# Sequence changes in a minibinder directed at the copper chaperone CopZ

The target was the copper chaperone CopZ from Pedobacter.

Target sequence, possibly a single domain of the protein: MKLLGLDISNLKDGYCISTVTLSVLNTPGAYLMVVLPGIMVISYEPLVTSVDKIINAVTRLGYQIKKLVQQDSLTQILASMKTLKFKTNIKCAGCLARVSPNLNEIAGEDNWEVDINTPEKTLTVISDEVDERSIIFAINEAGFTADSIN

Starting binder sequence: SRLREIFVQQIKGVKKMRGKDEELFKLLAKAYLEQSEIAEIRLERNGDPELEDFKELRKRFRERVNQ

Predicted complex (target, then binder):
Amino acid sequence: MKLLGLDISNLKDGYCISTVTLSVLNTPGAYLMVVLPGIMVISYEPLVTSVDKIINAVTRLGYQIKKLVQQDSLTQILASMKTLKFKTNIKCAGCLARVSPNLNEIAGEDNWEVDINTPEKTLTVISDEVDERSIIFAINEAGFTADSIN
Amino acid sequence: SRLREIFVQQIKGVKKMRGKDEELFKLLAKAYLEQSEIAEIRLERNGDPELEDFKELRKRFRERVNQ
């Protein structure tokens, strides 16, 4: 089993991990593991498939591959990923719409979500570059509050 | 089902990495579980019909990683 990192110039906004996982399933022996801004991480079995077959499958979905990510860089990217959680007062769809531009800019559209079904209105953010203070600032600028629960 | 077969193959591949690349395996498993949590929350909010299958996939993967 090997890892392949793809640097992708047109990873679409709002594309969720479940949709991308199902699309990659048409390549036997390859699996989409992680999606970050502009990067796909795919595991594959070299006896079953090849890098060329995976690249063709990804490009057939409409993605433009800029380059392959070096293995040392891939390890560093995965090691720097962190999940940050915050208690918030973001209660409703209108609140989400007000805060979304700030969070999309700082974290990426697919890397945050608010669970409005919890009493704490928990915000979850995945990032390889952003710290807690920057996230709190972005929420405060939109008129809401956030307290770290990390 | 096709999802079950793919999940089983994925777990086998990740287990092979655990033997030689334990640090990379732990990083990859953690990253997958964290990012898939966001996807699950989004699927639930949107009433997506894939939600139950996705929850089961995440549950099975988490159990295998913790073995």

However plausible they appear, all structures and binding effects described here were computed rather than measured.

## Round 1

Binding was assessed for the binder carrying p.Gln35Asn and p.Glu37Arg; it was predicted to bind less strongly than the starting sequence, which remained the working design. Binder Gln35 had hydrogen-bonded to target Asn111 and the Val35 backbone, while binder Glu37 had formed a salt bridge with target Lys85. The variant could not be placed reliably, so a shortened reach at position 35 and charge repulsion at 37 were only possible explanations.

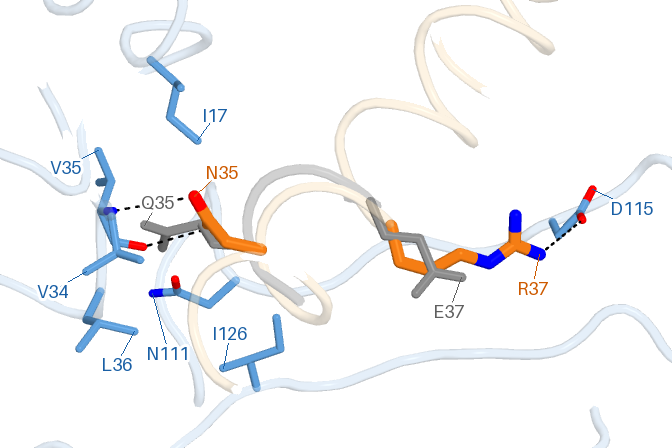
Binder changes p.Gln35Asn and p.Glu37Arg, with old side chains gray, new ones orange, and target residues, including Val35, Asn111 and Ile126, blue. Here and below, any dashes link polar atoms that lie close in one sampled model; only those that persist from model to model count as bonds in the text.

## Round 2

The variant with p.Leu27Phe and p.Ile38Ala was predicted to lose much of its affinity and was discarded. Binder Leu27 had rested against target Leu78 and Ala79, and binder Ile38 against target Asn111, Trp112, Thr124 and Ile126. No dependable complex emerged. Phenylalanine may have crowded the first site, or alanine may have left the second underfilled.

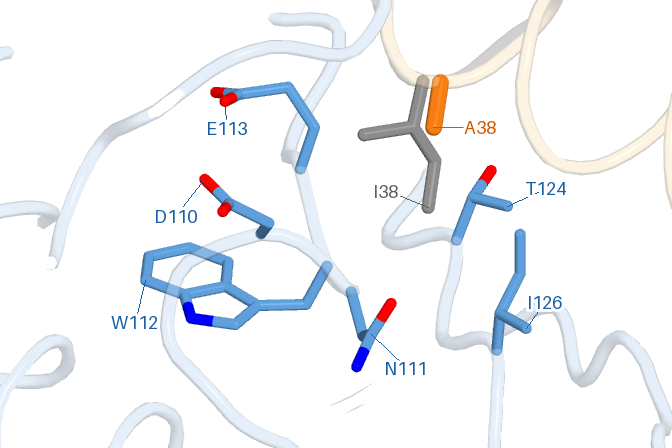
Binder change p.Ile38Ala with target Asn111, Trp112, Thr124 and Ile126.

## Round 3

Where p.Gln9Tyr and p.Gln10His were made, predicted affinity was roughly preserved. Binder Tyr9 retained the contact with target Tyr31 and also reached Glu45, while binder His10 settled against target Met33, which glutamine had only grazed. These and other added contacts brought no evident benefit, and neither change was kept.

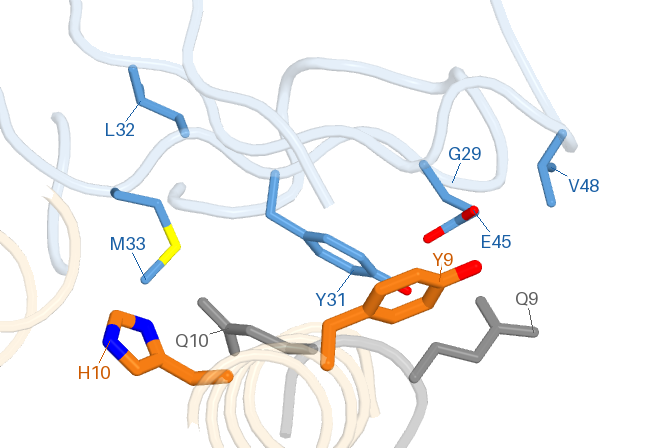
Binder changes p.Gln9Tyr and p.Gln10His with target Tyr31, Met33 and Glu45.

## Round 4

With p.Ile6Thr and p.Gln35Ile, the modelled grip on the target was about as tight as before. Binder position 6 gave up a marginal contact with target Leu25. Binder Ile35 lost glutamine's hydrogen bonds but lay against target Val34 as well as Ile126, suggesting that nonpolar packing could compensate here. The working design was unchanged.

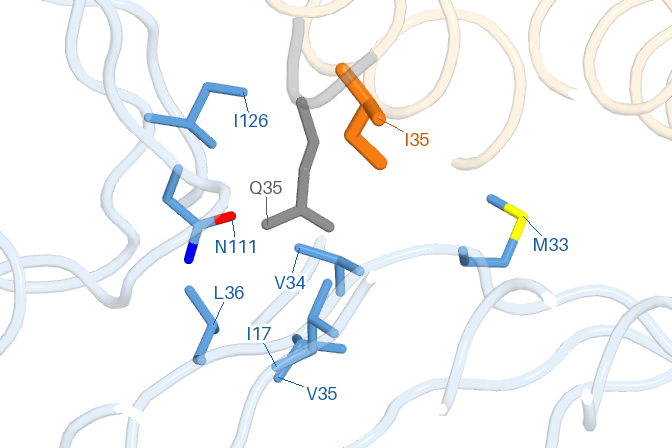
Binder change p.Gln35Ile with target Val34, Asn111 and Ile126.

## Round 5

After p.Glu44Gln and p.Arg45Glu, affinity was expected to stay about level, and neither change was adopted. Binder position 44 remained peripheral. At binder position 45, a salt bridge to target Glu113 gave way to neighbouring negative charges and a backbone hydrogen bond to target Asn117. The bridge was apparently dispensable in this setting, or its loss was offset.

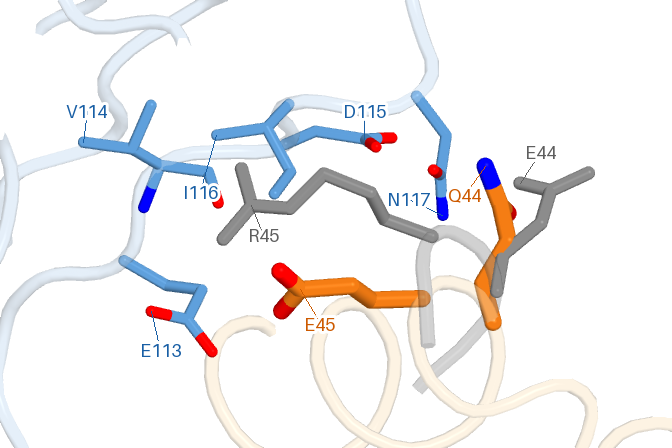
Binder changes p.Glu44Gln and p.Arg45Glu with target Glu113, Asp115 and Asn117.

## Round 6

Compared with the working design, p.Leu27Gly and p.Leu28Asn produced far looser predicted binding and were rejected. Together, the binder leucines had covered target Leu3, Met33, Leu78 and Ala79. The variant's position on the target was uncertain, but removing hydrophobic cover was a likely cause, and glycine may also have destabilized the binder's second helix.

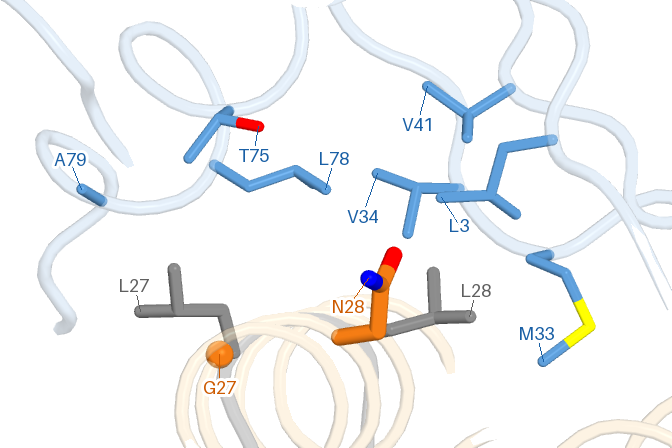
Binder changes p.Leu27Gly and p.Leu28Asn with target Leu3, Met33, Leu78 and Ala79.

## Round 7

The variant with p.Glu37Gln and p.Arg42Lys was assessed and computed to bind about as strongly as the working design, which was retained. Binder Gln37 lost the salt bridge to target Lys85. Binder Arg42 had paired with target Asp110 and Glu113 and hydrogen-bonded to the Glu109 and Trp112 backbones, whereas lysine simply leaned on Glu113. A positive charge near this acidic patch may have sufficed.

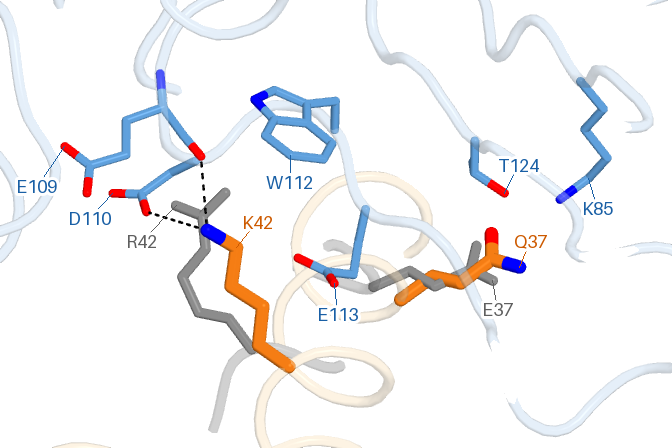
Binder changes p.Glu37Gln and p.Arg42Lys with target Lys85, Asp110 and Glu113.

## Round 8

The variant combining p.Ile6Thr, p.Tyr32Val and p.Arg42Lys was predicted to lose affinity heavily and was set aside. It yielded no trustworthy bound structure. The changes at binder positions 6 and 42 had been tolerated in separate rounds, implicating p.Tyr32Val or the combination. Binder Tyr32 had lacked any persistent target contact, so the contacts did not explain the loss; valine's low helix propensity might have contributed.

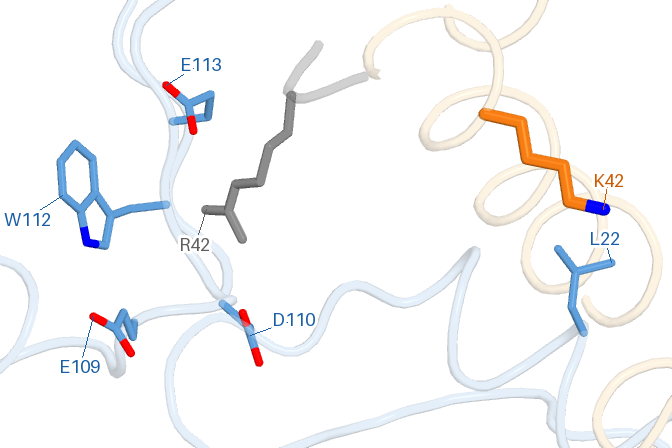
Binder change p.Arg42Lys with target Glu109, Asp110, Trp112 and Glu113.

## Round 9

Where p.Ala31Ile, p.Gln35Arg and p.Ile41Gln were made, predicted affinity climbed, and all three entered the working design. Binder Ile31 reached target Leu78 in addition to Met81, plausibly filling hydrophobic space left by alanine. Binder Arg35 lost the bond to the target Val35 backbone, but still engaged target Asn111 and Ile126 and now met Val34. Binder Gln41 stayed against target Glu113 while leaving Asp115.

The binder also shifted, with its Arg2 hydrogen-bonding to target Ser18 and its Tyr32 to the target Leu32 backbone. The gain could not be assigned to any one change.

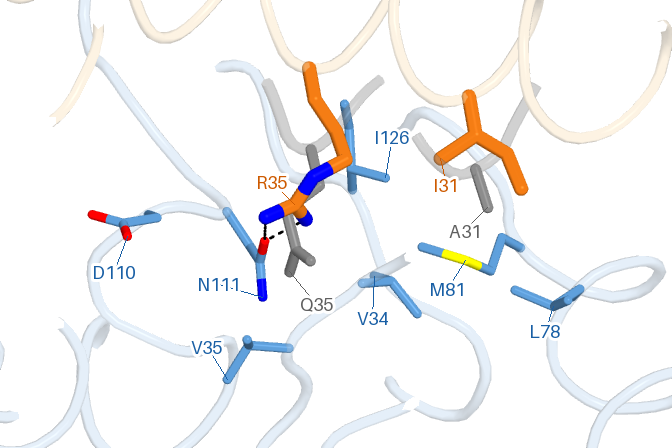
Binder changes p.Ala31Ile and p.Gln35Arg with target Val34, Leu78, Met81 and Asn111.

## Round 10

With p.Ile6Trp, p.Leu27Trp and p.Gln41Asn, the modelled grip was much looser than before, and the changes were dropped. Binder Ile6, Leu27 and Gln41 had contacted target Thr21, the Leu78–Ala79 pair and Glu113, respectively. The tryptophans may have been too bulky against these target helices, although no reliable complex was available to confirm this.

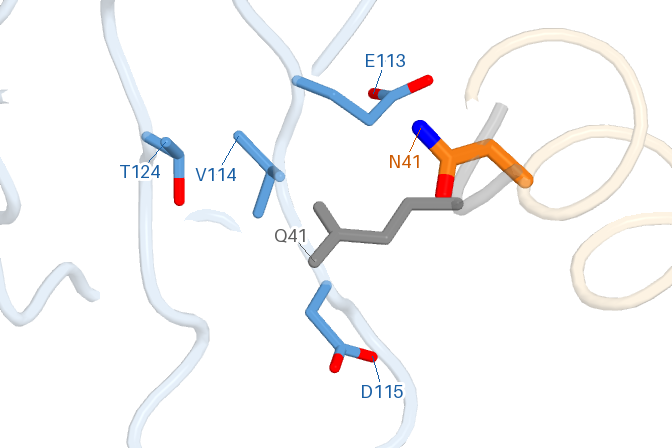
Binder change p.Gln41Asn with target Glu113, Asp115 and Thr124.

## Round 11

After p.Lys16Asp, p.Ile38Val and p.Arg42Asp, affinity was expected to decrease sharply, so the working design stood. Binder Lys16 had lain against target Tyr31, and binder Ile38 and Arg42 had engaged the region around target Trp112. The variant's binding mode was unresolved. Repulsion between binder Asp42 and target Asp110 and Glu113 was plausible, perhaps compounded by poorer packing from the smaller valine.

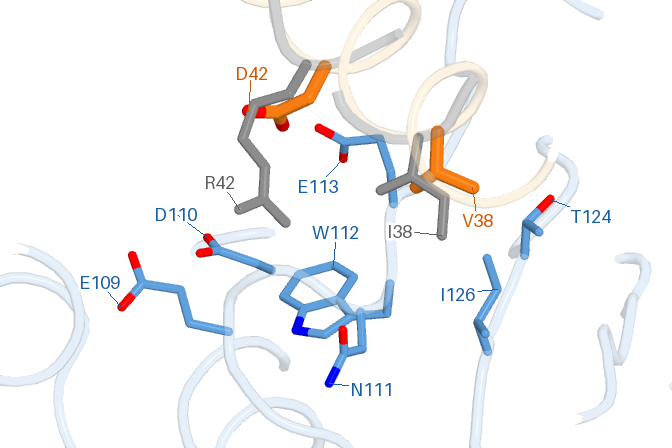
Binder changes p.Ile38Val and p.Arg42Asp with target Asp110, Trp112, Glu113 and Ile126.

## Round 12

Relative to the working design, p.Gln9Asn and p.Gln10Ser produced tighter predicted binding, and both were carried forward. Binder Asn9 kept the contact with target Leu25, added Tyr31, and hydrogen-bonded to the Ala30 and Leu32 backbones. Binder Ser10 also bonded to the target Leu32 backbone, where glutamine had made only glancing contact. Short polar side chains appeared to suit this accessible strand, although their contributions were not separated.

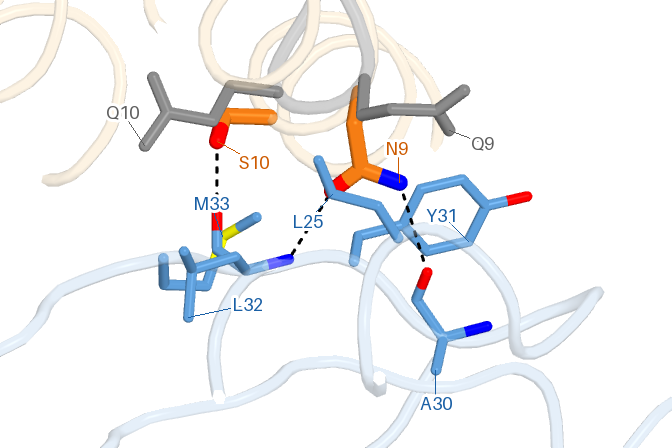
Binder changes p.Gln9Asn and p.Gln10Ser with target Leu25, Ala30, Tyr31 and Leu32.

## Round 13

Binding was assessed for the p.Leu27Met and p.Arg45Met variant; it was predicted to be far weaker than for the working design, which stayed in place. Binder Met27 touched target Ala79 but no longer Leu78. Binder Met45 lost the salt bridge to target Glu113 and the contact with Leu96, and binder Gln41 also left target Glu113. Similar losses at Leu78 and the bridge had been tolerated in round 5, before the binder shifted, so the contacts only partly explained so large a decline.

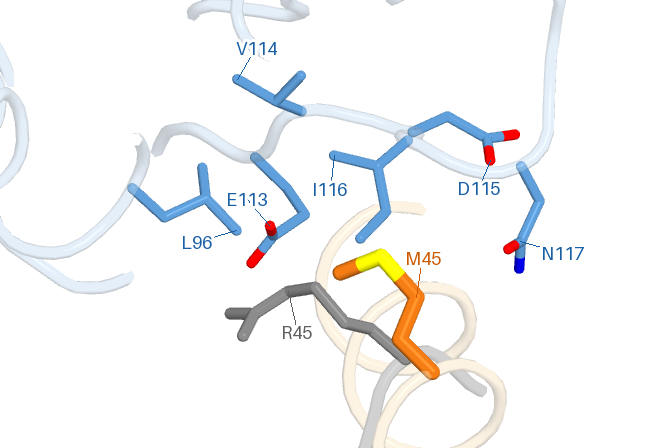
Binder change p.Arg45Met with target Leu96, Glu113 and Ile116.

## Round 14

The variant with p.Glu34Gln and p.Ile38Gln was computed to lose a great deal of affinity and was not kept. Binder Glu34 had hydrogen-bonded to target Thr83, and binder Ile38 had nestled among target Asn111, Trp112, Thr124 and Ile126. No convincing arrangement was found for the variant. Burying a polar amide in place of isoleucine may have been costly.

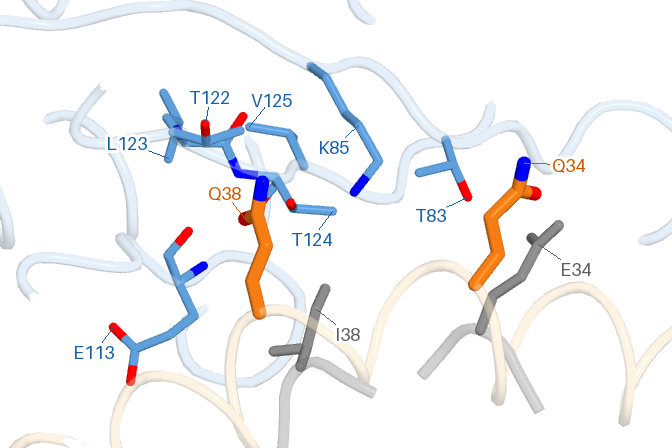
Binder changes p.Glu34Gln and p.Ile38Gln with target Thr83, Lys85 and Thr124.

## Round 15

Where p.Glu37Asp, p.Ile38Trp and p.Arg42Lys were made, predicted affinity fell steeply, and none was retained. The complex could not be modelled with confidence. Binder Glu37 had by then only brushed target Lys85, and lysine at binder position 42 had been tolerated in round 7. Overfilling of the site beside target Trp112 and Ile126 by binder Trp38 was therefore the likeliest inference.

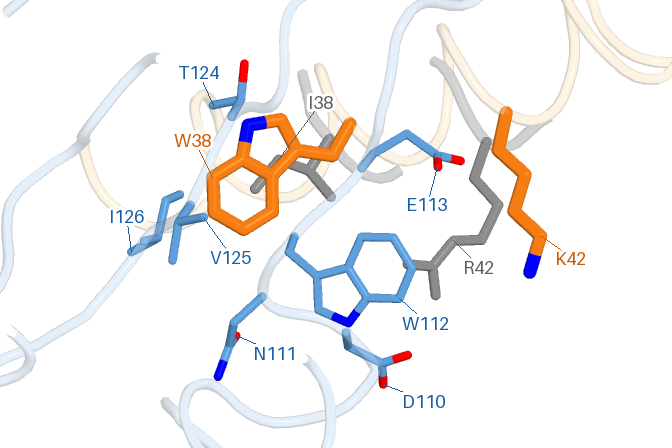
Binder changes p.Ile38Trp and p.Arg42Lys with target Asp110, Trp112, Glu113 and Ile126.

## Round 16

With p.Arg35Met and p.Arg42Phe, the computed grip was far looser than before, and the variant was discarded. Its placement was uncertain, but methionine could not be expected to replace the hydrogen bond from binder Arg35 to target Asn111, nor phenylalanine the salt bridges from binder Arg42 to target Asp110 and Glu113. Earlier tolerance of nonpolar Ile35 in the binder pointed tentatively to position 42.

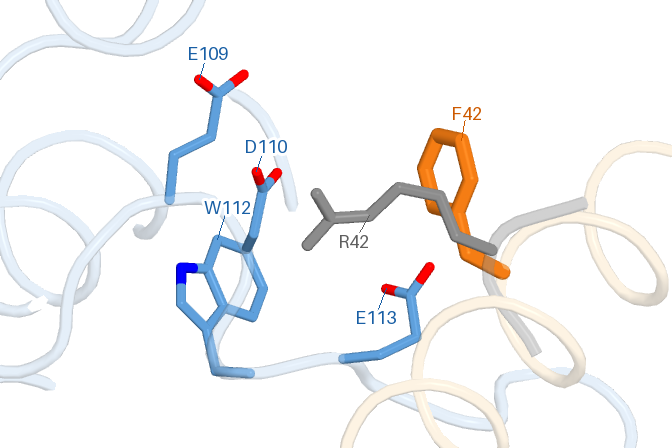
Binder change p.Arg42Phe with target Glu109, Asp110, Trp112 and Glu113.

## Round 17

After p.Lys16Ala and p.Met17Tyr, affinity was expected to increase, and both changes were adopted. Binder Ala16 stayed against target Met1 but gave up target Tyr31 and a salt bridge to Glu45. Binder Tyr17 preserved methionine's contact with target Met1 and added hydrogen bonds to target Ser43 and the Lys2 backbone. Binder Val14 and Arg35 gained contacts with target Met33 as binder Tyr32 withdrew from that strand. The new interactions may have outweighed the losses, but neither change was tested alone.

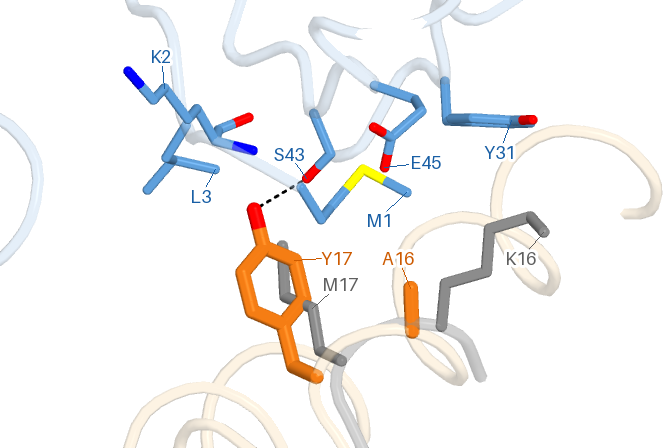
Binder changes p.Lys16Ala and p.Met17Tyr with target Met1, Lys2, Ser43 and Glu45.

## Final design and target preferences

The best design came from round 17 and was predicted to bind far more strongly than the start, with a confidently modelled interface. It carried p.Gln9Asn, p.Gln10Ser, p.Lys16Ala, p.Met17Tyr, p.Ala31Ile, p.Gln35Arg and p.Ile41Gln.

Final binder sequence: SRLREIFVNSIKGVKAYRGKDEELFKLLAKIYLERSEIAEQRLERNGDPELEDFKELRKRFRERVNQ

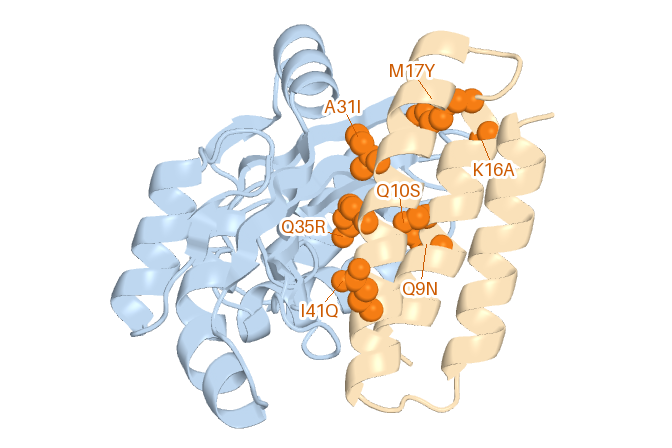
The whole final complex, with the target pale blue, the binder pale orange, and side chains differing from the start as orange spheres.

On the binder's second helix, the predictions favored closely fitting aliphatic side chains: Leu27, Leu28 and Ile31 against the target surface formed by Met33, Leu78, Ala79 and Met81, and binder Ile38 beside target Trp112 and Ile126. Every variant altering binder position 27 or 38 fared much worse, although each also carried other changes. A positive residue was favored at binder position 42, facing target Asp110 and Glu113. Binder Glu34, Arg35, Gln41 and Arg45 completed this face, with positions 35 and 45 tolerating some alternatives in the starting background.

On the first helix, the predictions favored short hydrogen-bonding residues at binder positions 9 and 10, within reach of the target backbone around Leu32. They also favored binder Ala16 paired with Tyr17, which could both pack and hydrogen-bond near the target's N terminus. They argued against resizing the side chains at binder positions 27 and 38, introducing polar residues at 28 or 38, placing an acidic or aromatic residue at 42 and, less certainly, using valine at 32.